Interviewer: A glutamate juts from a helix of the CI repressor from Acetobacter, with two arginines close by. That is our site, and the binder is an antibody Fv, numbered sequentially along each chain.

The target, possibly a single domain: MKEAVVDRAIKLAGGPTELARRLNIKAPSIHSWRKIPPKRVLAVAEITGIAPWELRPDLYPTPKTLTGTLLADPQIQIEGELA

The starting design: VH: EVQLVQSGAEVKKPGASVKVSCKASGYTFTSYIIYWVRQAPGQGLEWIGEIFPPNGNTNFNEKFKSRATLTVDTSTSTAYLELSSLRSEDTAVYYCARSPAMAYWGQGTLVTVSS VL: DIQMTQSPSSLSASVGDRVTITCKASQNVKEYVAWFQQKPGKAPKGLIYSADILYSGVPSRFSGSGSGTDFTLTISSLQPEDFATYYCQQNWSDYKTFGQGTKVEIK

The predicted pose of the binder on its target:
């Protein structure tokens, strides 16, 4: 069973074939993901705009600046998917 | 602001080649797929192929595979489509577009093939 | 090849109408269908990708739905600037294909 964030990442990337090409892997590999593989987390974050701590909270702790005073500041921008 | 700016209109004879450029700005060129699409006058959209700039890997519509070449120059953030052995049926507006799917489109390049 | 078939080929509607355009894939493409708007003499503009994700800057009156083989673009309240041709496109396979287009004319 894929975790919901895996499906969201694939969907934001535009599909498994687009995500696979941008990761330089084959699409069947992505179809088998239950969780984002550890070595792929940062690349998937860059592709999708989903923060690493949202993709894999077990591997990337939420930064203090994003849970504290900086999350109250609307000028904080998280780089990711361009609209 | 994401922008894709294409080279100007071309007029060609049958049998010639054309090379259309697509200069990207406003984003990290090596992070996104570039698609090429054409539209003949009064017709729908036809996918030609795609290229992933960091490694140059391509995929093509089989119709064009023998005549189309896709390249990039990462130092200038520019993608190129070259189409050889032109025929009158190749008269179309040629577009580049950037992923995901085809989020951003160039303005189009009219290529006219006539004798 | 995965064929994408749009219905209707054209339609006329009044400002304020709810407009629905459908797209049928010849095989399962899950949710990986995009929608584009093209006005005469202009490049296409992305509206929706992955069935229901709006591109940034697209008005909220546009929405998409569907999965598998049947997909729908909906304009909830047609505006004069929505006169255009609309295309669906599957992005499931390595070989991208477009629908034939649906022309929307404002009465």
């Amino acid at each position: 069973m894929k975790e919901a964030v895996v499906d969201r990442a694939i969907k934001l990337a535009g599909g498994p074939t687009e995500l696979a090409r941008r990761l330089n892997i084959k699409a069947p590999s992505i179809h088998s993901w239950r969780k984002i593989p550890p070595k792929r987390v940062l690349a998937v974050a860059e592709i999708t705009g989903i923060a690493p701590w949202e993709l894999r909270p077990d591997l990337y702790p939420t930064p203090k600046t994003l849970t504290g005073t900086l999350l109250a500041d609307p000028q904080i921008q998280i780089e990711g998917e361009l609209a | 602001e994401v922008q894709l700016v294409q080279s100007g209109a071309e007029v060609k004879k049958p049998g010639a080649s054309v090379k259309v450029s697509c200069k990207a700005s406003g984003y990290t060129f090596t992070s996104y797929i570039i698609y090429w699409v054409r539209q003949a006058p009064g017709q729908g959209l036809e996918w030609i192929g795609e290229i992933f700039p960091p490694n140059g890997n391509t995929n093509f519509n089989e119709k064009f595979k023998s005549r189309a070449t896709l390249t990039v120059d990462t130092s200038t953030s520019t993608a190129y489509l070259e189409l050889s052995s032109l025929r009158s049926e190749d008269t179309a507006v040629y577009y580049c577009a950037r992923s995901p799917a085809m989020a951003y489109w160039g303005q189009g390049t009219l290529v006219t093939v006539s004798s | 090849d995965i064929q994408m078939t749009q219905s209707p080929s054209s339609l006329s509607a009044s400002v304020g109408d709810r407009v629905t355009i459908t797209c049928k894939a010849s095989q399962n493409v899950k949710e990986y269908v995009a929608w584009f708007q093209q006005k005469p003499g202009k490049a296409p503009k992305g509206l929706i990708y992955s069935a229901d994700i709006l591109y940034s800057g697209v008005p909220s009156r546009f929405s998409g739905s569907g999965s598998g083989t049947d997909f729908t673009l909906t304009i909830s309240s047609l505006q004069p600037e929505d006169f255009a041709t609309y295309y669906c496109q599957q992005n499931w396979s390595d070989y991208k294909t477009f629908g034939q287009g649906t022309k929307v004319e404002i009465k």

How do they meet?

Designer: Every structure and outcome here is computed rather than measured. Both chains reach that glutamate, Glu18. The heavy chain covers Arg21 and Arg22, and the light chain runs from Ile10 to Thr17. I call binder residues heavy or light; the rest are the target's.

Interviewer: The first trial swaps heavy tyrosine 27 to serine, heavy isoleucine 33 to threonine and light serine 93 to aspartate. Heavy Ile33 rests against Glu18, Arg21 and Arg22, light Ser93 grazes Thr17, and heavy Tyr27 has no steady contact.

Designer: The set is predicted to be very damaging, with no reliable pose. Threonine may cover those long side chains poorly, though no swap is isolated.

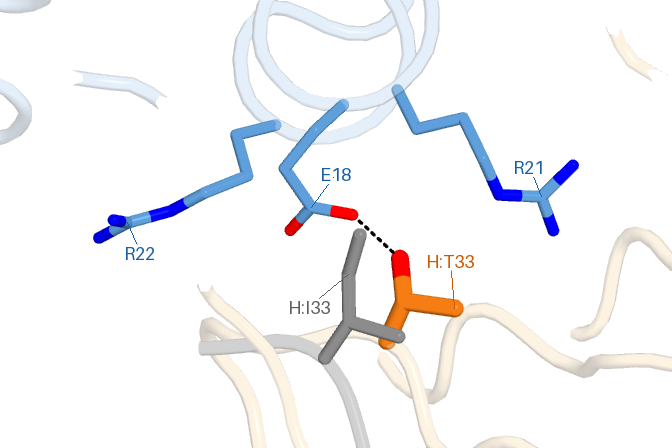
Heavy isoleucine 33 to threonine by Glu18, Arg21 and Arg22, with the old side chain gray, the new orange and target residues blue. Only one of the repeated predictions is pictured each time, with dashes for its possible hydrogen bonds; the description keeps to bonds found in a majority of the models.

Interviewer: What about heavy phenylalanine 52 to tyrosine, heavy alanine 101 to serine and light aspartate 94 to glutamate? The ring lies on both arginines, the alanine's backbone hydrogen-bonds Glu18, and the aspartate pairs with Arg21.

Designer: They are predicted to be tolerated, with little change, and are not kept. Heavy Tyr52 adds a hydrogen bond to Arg22's backbone, while light Glu94 trades the salt bridge for packing on Thr17. Gain and loss may cancel.

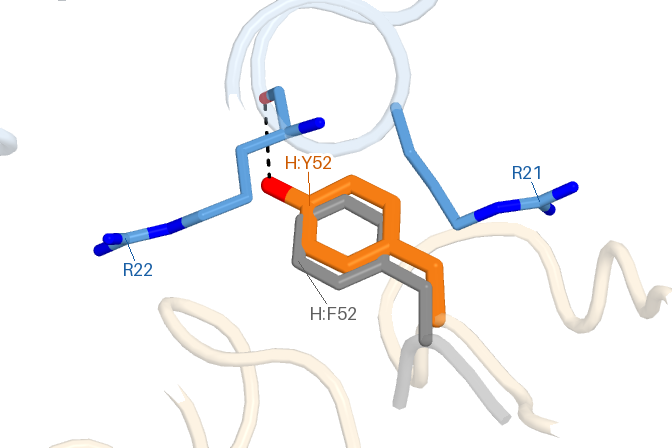
Heavy phenylalanine 52 to tyrosine, with Arg21 and Arg22.

Interviewer: Take heavy tyrosine 35 to phenylalanine and light serine 50 to arginine. The tyrosine hydrogen-bonds Glu18; the serine touches Lys11 and bonds to its backbone.

Designer: This scores far below the running best, and its placement is uncertain. A hydroxyl disappears near Glu18 and a bulky positive group arrives beside Lys11; either could matter.

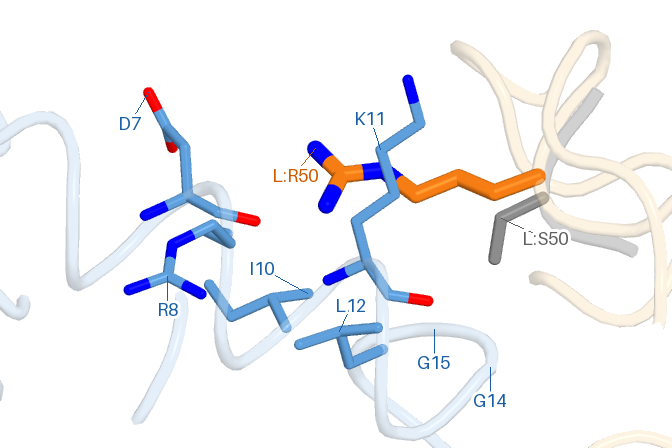
Light serine 50 to arginine, laid onto the earlier pose near Lys11 and Leu12.

Interviewer: And heavy phenylalanine 52 to tyrosine and alanine 101 to serine, at the arginines and Glu18, with heavy methionine 102 to phenylalanine, which starts without steady contact?

Designer: Affinity is expected to fall sharply, and no dependable pose emerges. The first two were tolerated earlier, so I suspect heavy Phe102, perhaps distorting its loop.

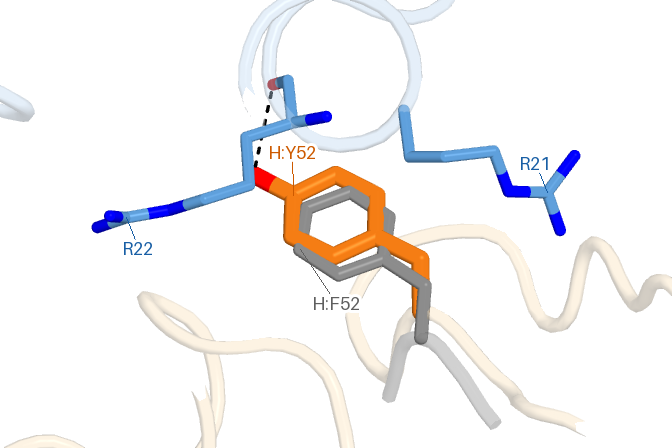
Heavy phenylalanine 52 to tyrosine beside Arg21 and Arg22.

Interviewer: Staying on the heavy chain: phenylalanine 52 to histidine, alanine 101 to phenylalanine and tyrosine 104 to phenylalanine. The first meets the arginines, the second Glu18, the third nothing consistently.

Designer: That design is predicted to bind much more weakly, with no trustworthy pose. A ring at heavy 101 might crowd Glu18, and histidine offers the arginines less surface.

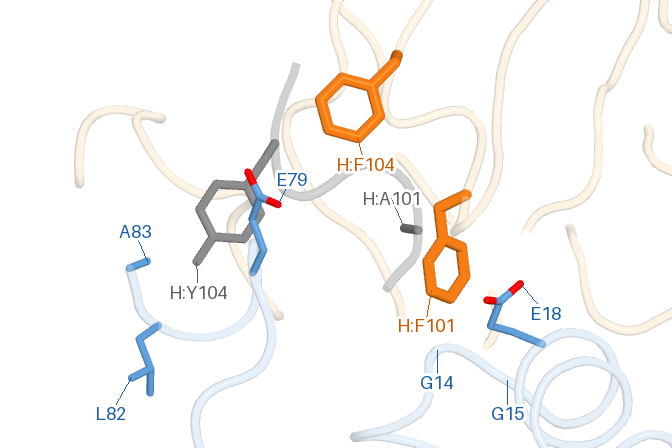
Heavy alanine 101 to phenylalanine and tyrosine 104 to phenylalanine, with Gly14, Gly15 and Glu18.

Interviewer: How about heavy tyrosine 27 to arginine, serine 31 to aspartate and proline 100 to serine? The tyrosine lacks steady contact, the serine's backbone bonds to Arg22, and the proline brushes Leu12, Ala13 and Glu18.

Designer: They score far below the running best, leaving the pose unresolved. Losing proline may loosen the third heavy loop, but the contacts cannot settle the cause.

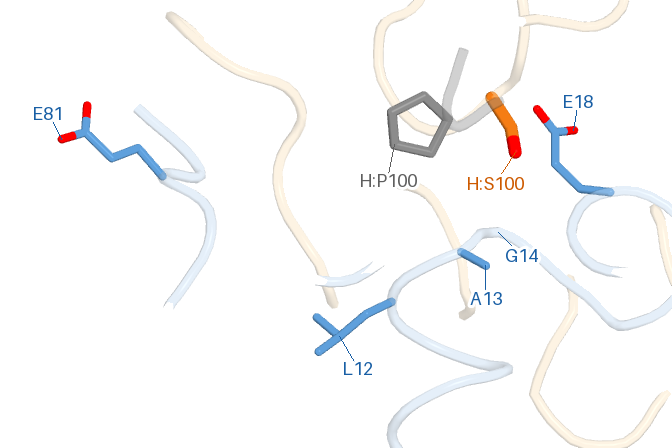
Heavy proline 100 to serine, near Leu12, Ala13 and Glu18.

Interviewer: Consider heavy phenylalanine 52 to aspartate, over the arginines, and light tryptophan 92 to phenylalanine. The tryptophan lies against Pro16 and His31, its backbone bonding to Thr17.

Designer: The pair is expected to reduce affinity greatly, and the model cannot place it reliably. Aspartate complements arginine's charge, but probably cannot replace a ring's broad packing. The smaller light-chain ring may also contribute.

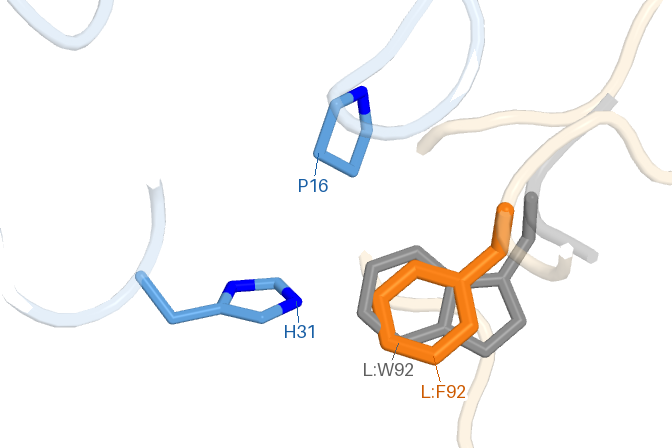
Light tryptophan 92 to phenylalanine, with Pro16 and His31.

Interviewer: Now heavy alanine 101 to asparagine at Glu18, light tryptophan 92 to aspartate at Pro16, and light asparagine 91 to glutamine. Light Asn91 hydrogen-bonds Gly14, Thr17 and Glu18.

Designer: These are predicted to be severely damaging, without a credible pose. Glutamine may overshoot that bonding network, and aspartate makes a poor cover for proline.

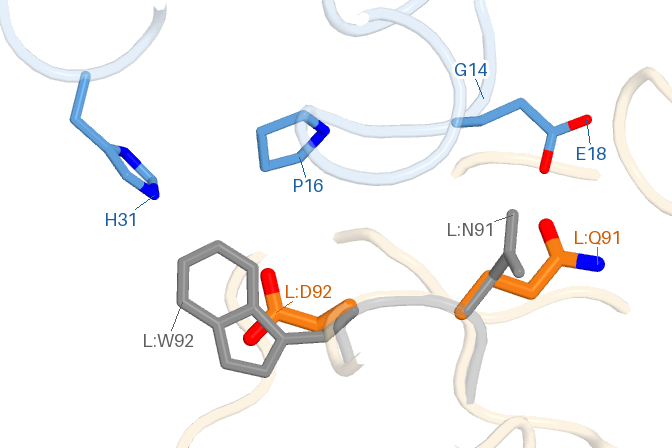
Light asparagine 91 to glutamine and tryptophan 92 to aspartate, with Gly14, Pro16, Glu18 and His31.

Interviewer: What of heavy tyrosine 32 to phenylalanine, heavy isoleucine 33 to valine and light serine 50 to aspartate? They touch, respectively, Arg22, Glu18 with both arginines, and Lys11.

Designer: Much weaker binding is predicted, with no clear pose. Both trials shrinking heavy Ile33 fare badly, as do both replacing light Ser50, hinting at tight fits, though other swaps always accompany them.

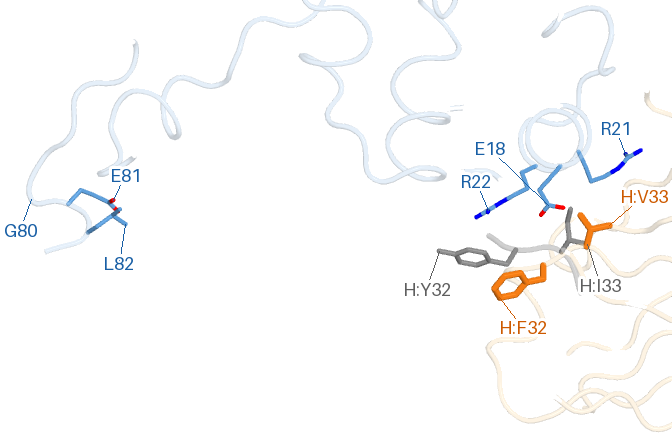
Heavy isoleucine 33 to valine and tyrosine 32 to phenylalanine, with Glu18, Arg21 and Arg22.

Interviewer: Then heavy tyrosine 35 to valine, at Glu18, with light tyrosine 49 to proline and isoleucine 53 to phenylalanine. Light Tyr49 contacts Leu12 and Gly14, bonding to Leu12's backbone; light Ile53 touches Lys11 and Leu12.

Designer: The trial scores far below the running best and yields no convincing pose. Proline could disturb the framework, and valine may fall short of Glu18.

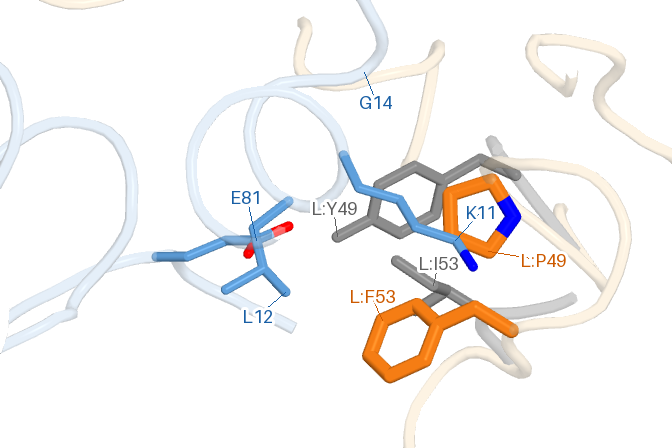
Light isoleucine 53 to phenylalanine and tyrosine 49 to proline, laid onto the earlier pose by Lys11, Leu12 and Gly14.

Interviewer: Suppose heavy alanine 101 to serine, at Glu18, comes with light lysine 96 to proline, where the lysine hydrogen-bonds Thr17.

Designer: That is expected to reduce affinity. Heavy Ser101 adds a bond to Glu18, but light Pro96 has no steady contact. Losing the donor to Thr17 seems the likelier cost.

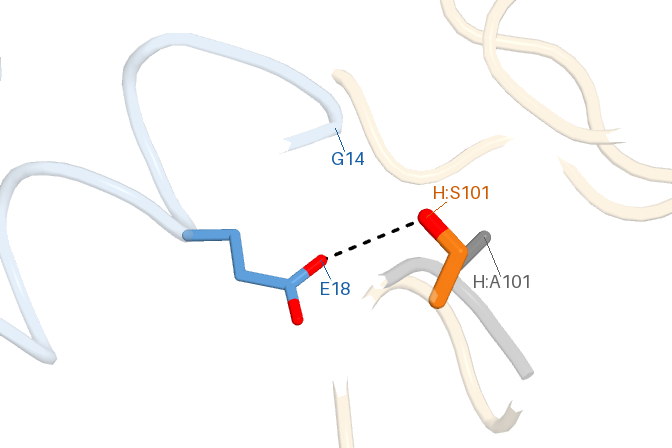
Heavy alanine 101 to serine, with Gly14 and Glu18.

Interviewer: Try heavy tyrosine 35 to arginine, light serine 93 to histidine and light aspartate 94 to serine. The originals bond to Glu18, skim Thr17 and pair with Arg21.

Designer: The combination is predicted to be highly damaging, its pose undetermined. Arginine may not fit where the ring sat, and serine cannot form the salt bridge.

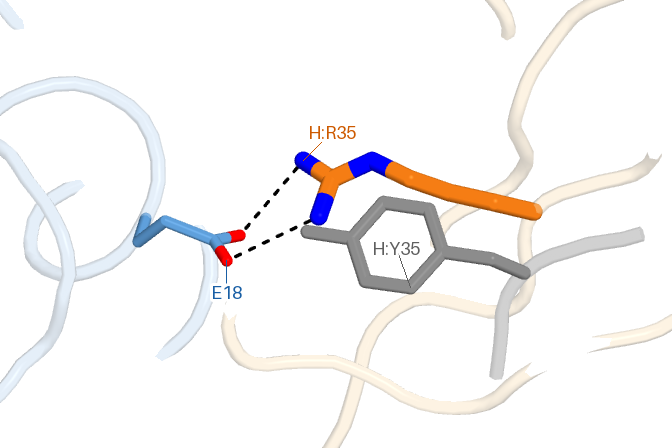
Heavy tyrosine 35 to arginine beside Glu18.

Interviewer: Heavy phenylalanine 52 to tyrosine and light aspartate 94 to glutamate return, both at Arg21, alongside light tyrosine 55 to alanine, a position without steady contact.

Designer: This is predicted to bind more tightly and becomes the running best. Heavy Tyr52 bonds to Arg22's backbone, and light Glu94 now both touches Thr17 and pairs with Arg21, which plausibly helps. Light Tyr49 loses its bond to Leu12, and light Tyr32 its contact with Gly14. Light Ala55 makes no steady contact, so any effect is presumably indirect.

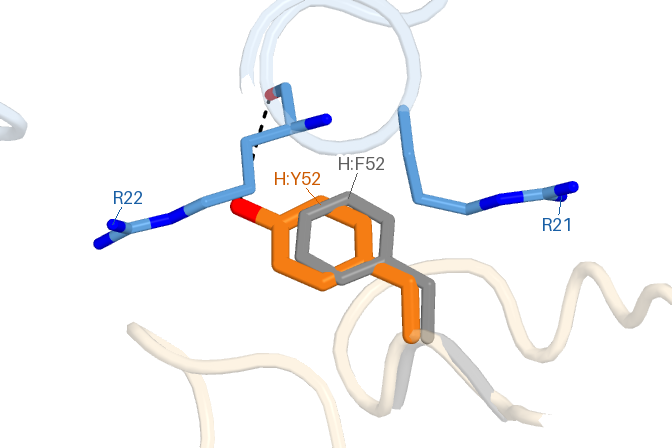
Heavy phenylalanine 52 to tyrosine against Arg21 and Arg22.

Interviewer: From there, heavy alanine 101 to asparagine, light tyrosine 49 to tryptophan and light tryptophan 92 to tyrosine? The old residues meet Glu18, Leu12 with Gly14, and Pro16 with His31.

Designer: It scores below the running best. Heavy Asn101 gains Gly14, but light Trp49 loses steady contact and light Tyr92 keeps only His31. Lys11 gains light Glu31 as a partner while losing its bonds to light Ser50 and Asp52. Thinner packing on Leu12 and Pro16 may explain the drop.

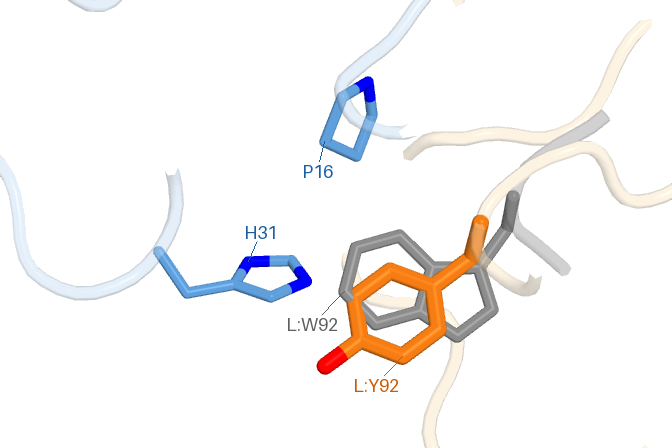
Light tryptophan 92 to tyrosine, near Pro16 and His31.

Interviewer: On the light chain, take tyrosine 49 to isoleucine, serine 93 to asparagine and lysine 96 to arginine. The tyrosine covers Leu12 and Gly14, the serine grazes Thr17, and the lysine bonds to it.

Designer: These are predicted to be advantageous and join the running best. Light Ile49 keeps Leu12, while light Arg96 and the backbone of light Asn93 hydrogen-bond Thr17. Heavy Asn57's backbone also reaches Arg21. Greasy packing on leucine and a better-held threonine may share the credit.

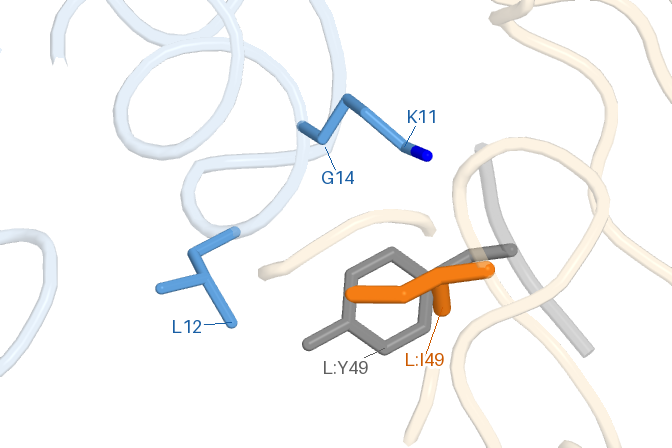
Light tyrosine 49 to isoleucine, with Lys11, Leu12 and Gly14.

Interviewer: What happens with heavy tyrosine 35 to lysine and serine 99 to tyrosine? The tyrosine bonds to and presses on Glu18; the serine lightly touches Glu18 and Arg22.

Designer: Binding is predicted to be far weaker, with no reliable pose. Positive charge near Glu18 apparently isn't enough, and heavy Tyr99 may crowd the site.

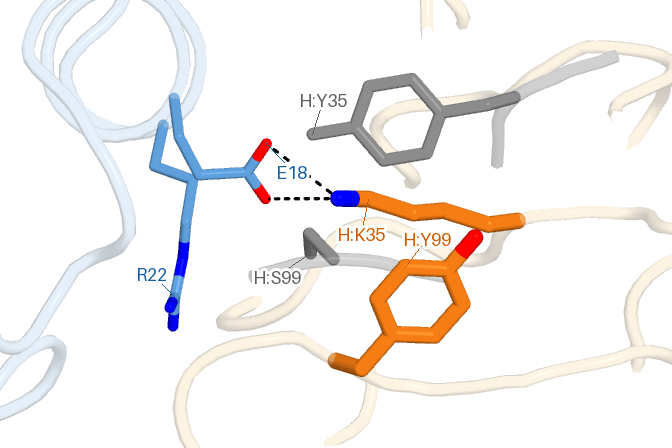
Heavy serine 99 to tyrosine and tyrosine 35 to lysine, with Glu18 and Arg22.

Interviewer: And heavy threonine 28 to arginine, where there is no steady contact, with heavy tyrosine 35 to phenylalanine, again at Glu18?

Designer: They are expected to enhance affinity, and both are kept. Heavy Arg28 forms a salt bridge with Glu46, probably extending the interface. Heavy Phe35 still packs on Glu18, which gains a bond from light Asn91. Light Glu94 regains Arg21 as heavy Asn57 loses it. The hydroxyl looks dispensable here, casting suspicion on light Arg50 in the earlier pairing.

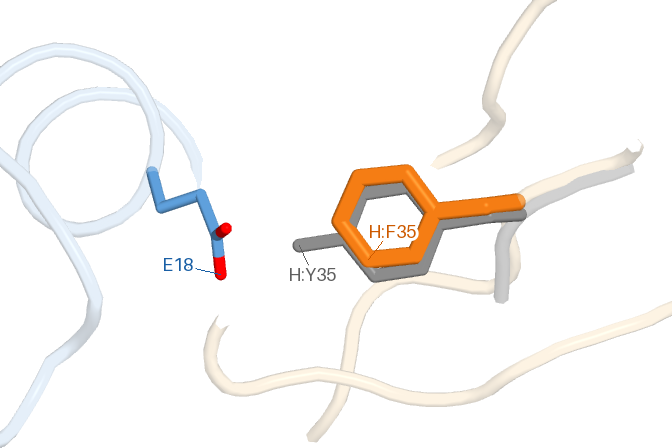
Heavy tyrosine 35 to phenylalanine next to Glu18.

Interviewer: What about heavy proline 100 to arginine and light isoleucine 49 to serine? They rest on Ala13 and Leu12.

Designer: That scores far below the running best, and the pose shifts. Heavy Arg100 reaches Glu18 but sits near Arg22, likely repelling it, and light Ser49 lets go of Leu12. Some new contacts form at the arginines, but heavy Tyr32, Phe35 and Tyr52 all lose packing.

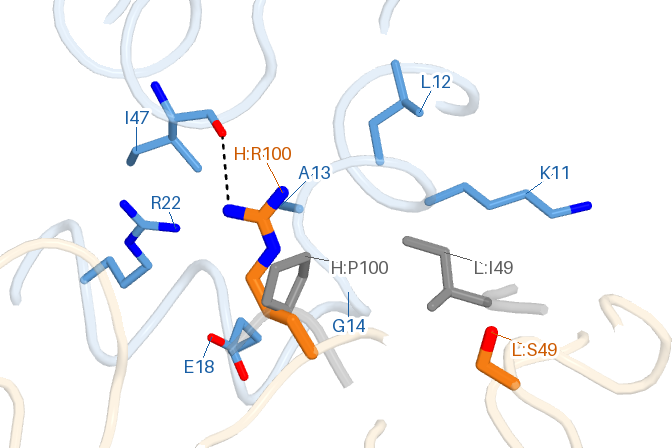
Heavy proline 100 to arginine and light isoleucine 49 to serine, with Leu12, Ala13, Glu18 and Arg22.

Interviewer: Which design comes out best?

Designer: The one with heavy Arg28, Phe35 and Tyr52 and light Ile49, Ala55, Asn93, Glu94 and Arg96. It is predicted to bind far more tightly than the start, with a confidently modelled interface.

Its sequence: VH: EVQLVQSGAEVKKPGASVKVSCKASGYRFTSYIIFWVRQAPGQGLEWIGEIYPPNGNTNFNEKFKSRATLTVDTSTSTAYLELSSLRSEDTAVYYCARSPAMAYWGQGTLVTVSS VL: DIQMTQSPSSLSASVGDRVTITCKASQNVKEYVAWFQQKPGKAPKGLIISADILASGVPSRFSGSGSGTDFTLTISSLQPEDFATYYCQQNWNEYRTFGQGTKVEIK

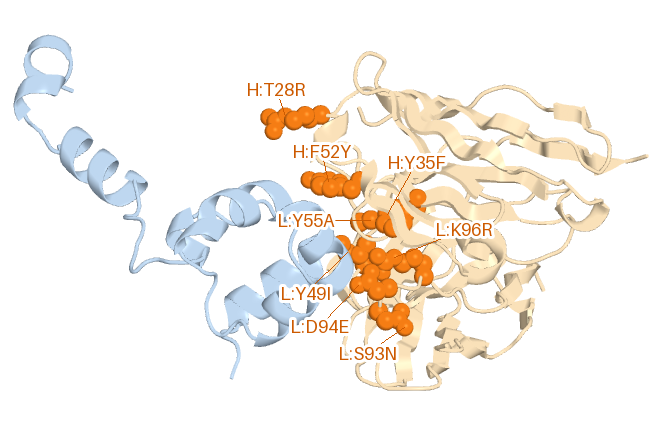
The final complex, with the target pale blue, the binder pale orange and side chains differing from the start as orange spheres.

Interviewer: So what does this target want?

Designer: The predictions favor enclosing Glu18 with heavy Ile33 and a ring at heavy 35, plus hydrogen bonds from light Asn91 and the backbone of heavy 101. Arg21 and Arg22 suit aromatic cover at heavy 32 and 52, with acids at heavy 50 and light 94 for Arg21. Leu12 suits hydrophobic residues at light 49 and 53, Pro16 a tryptophan at light 92, and Thr17 a donor at light 96. At the edges, light Asp52 meets Lys11 and heavy Arg28 meets Glu46.

Since the swaps come in groups, the cautions are inferences: avoid trading central rings for charges, shrinking heavy Ile33, replacing heavy Pro100 or light Ser50, and putting positive charge beside Lys11 or Arg22.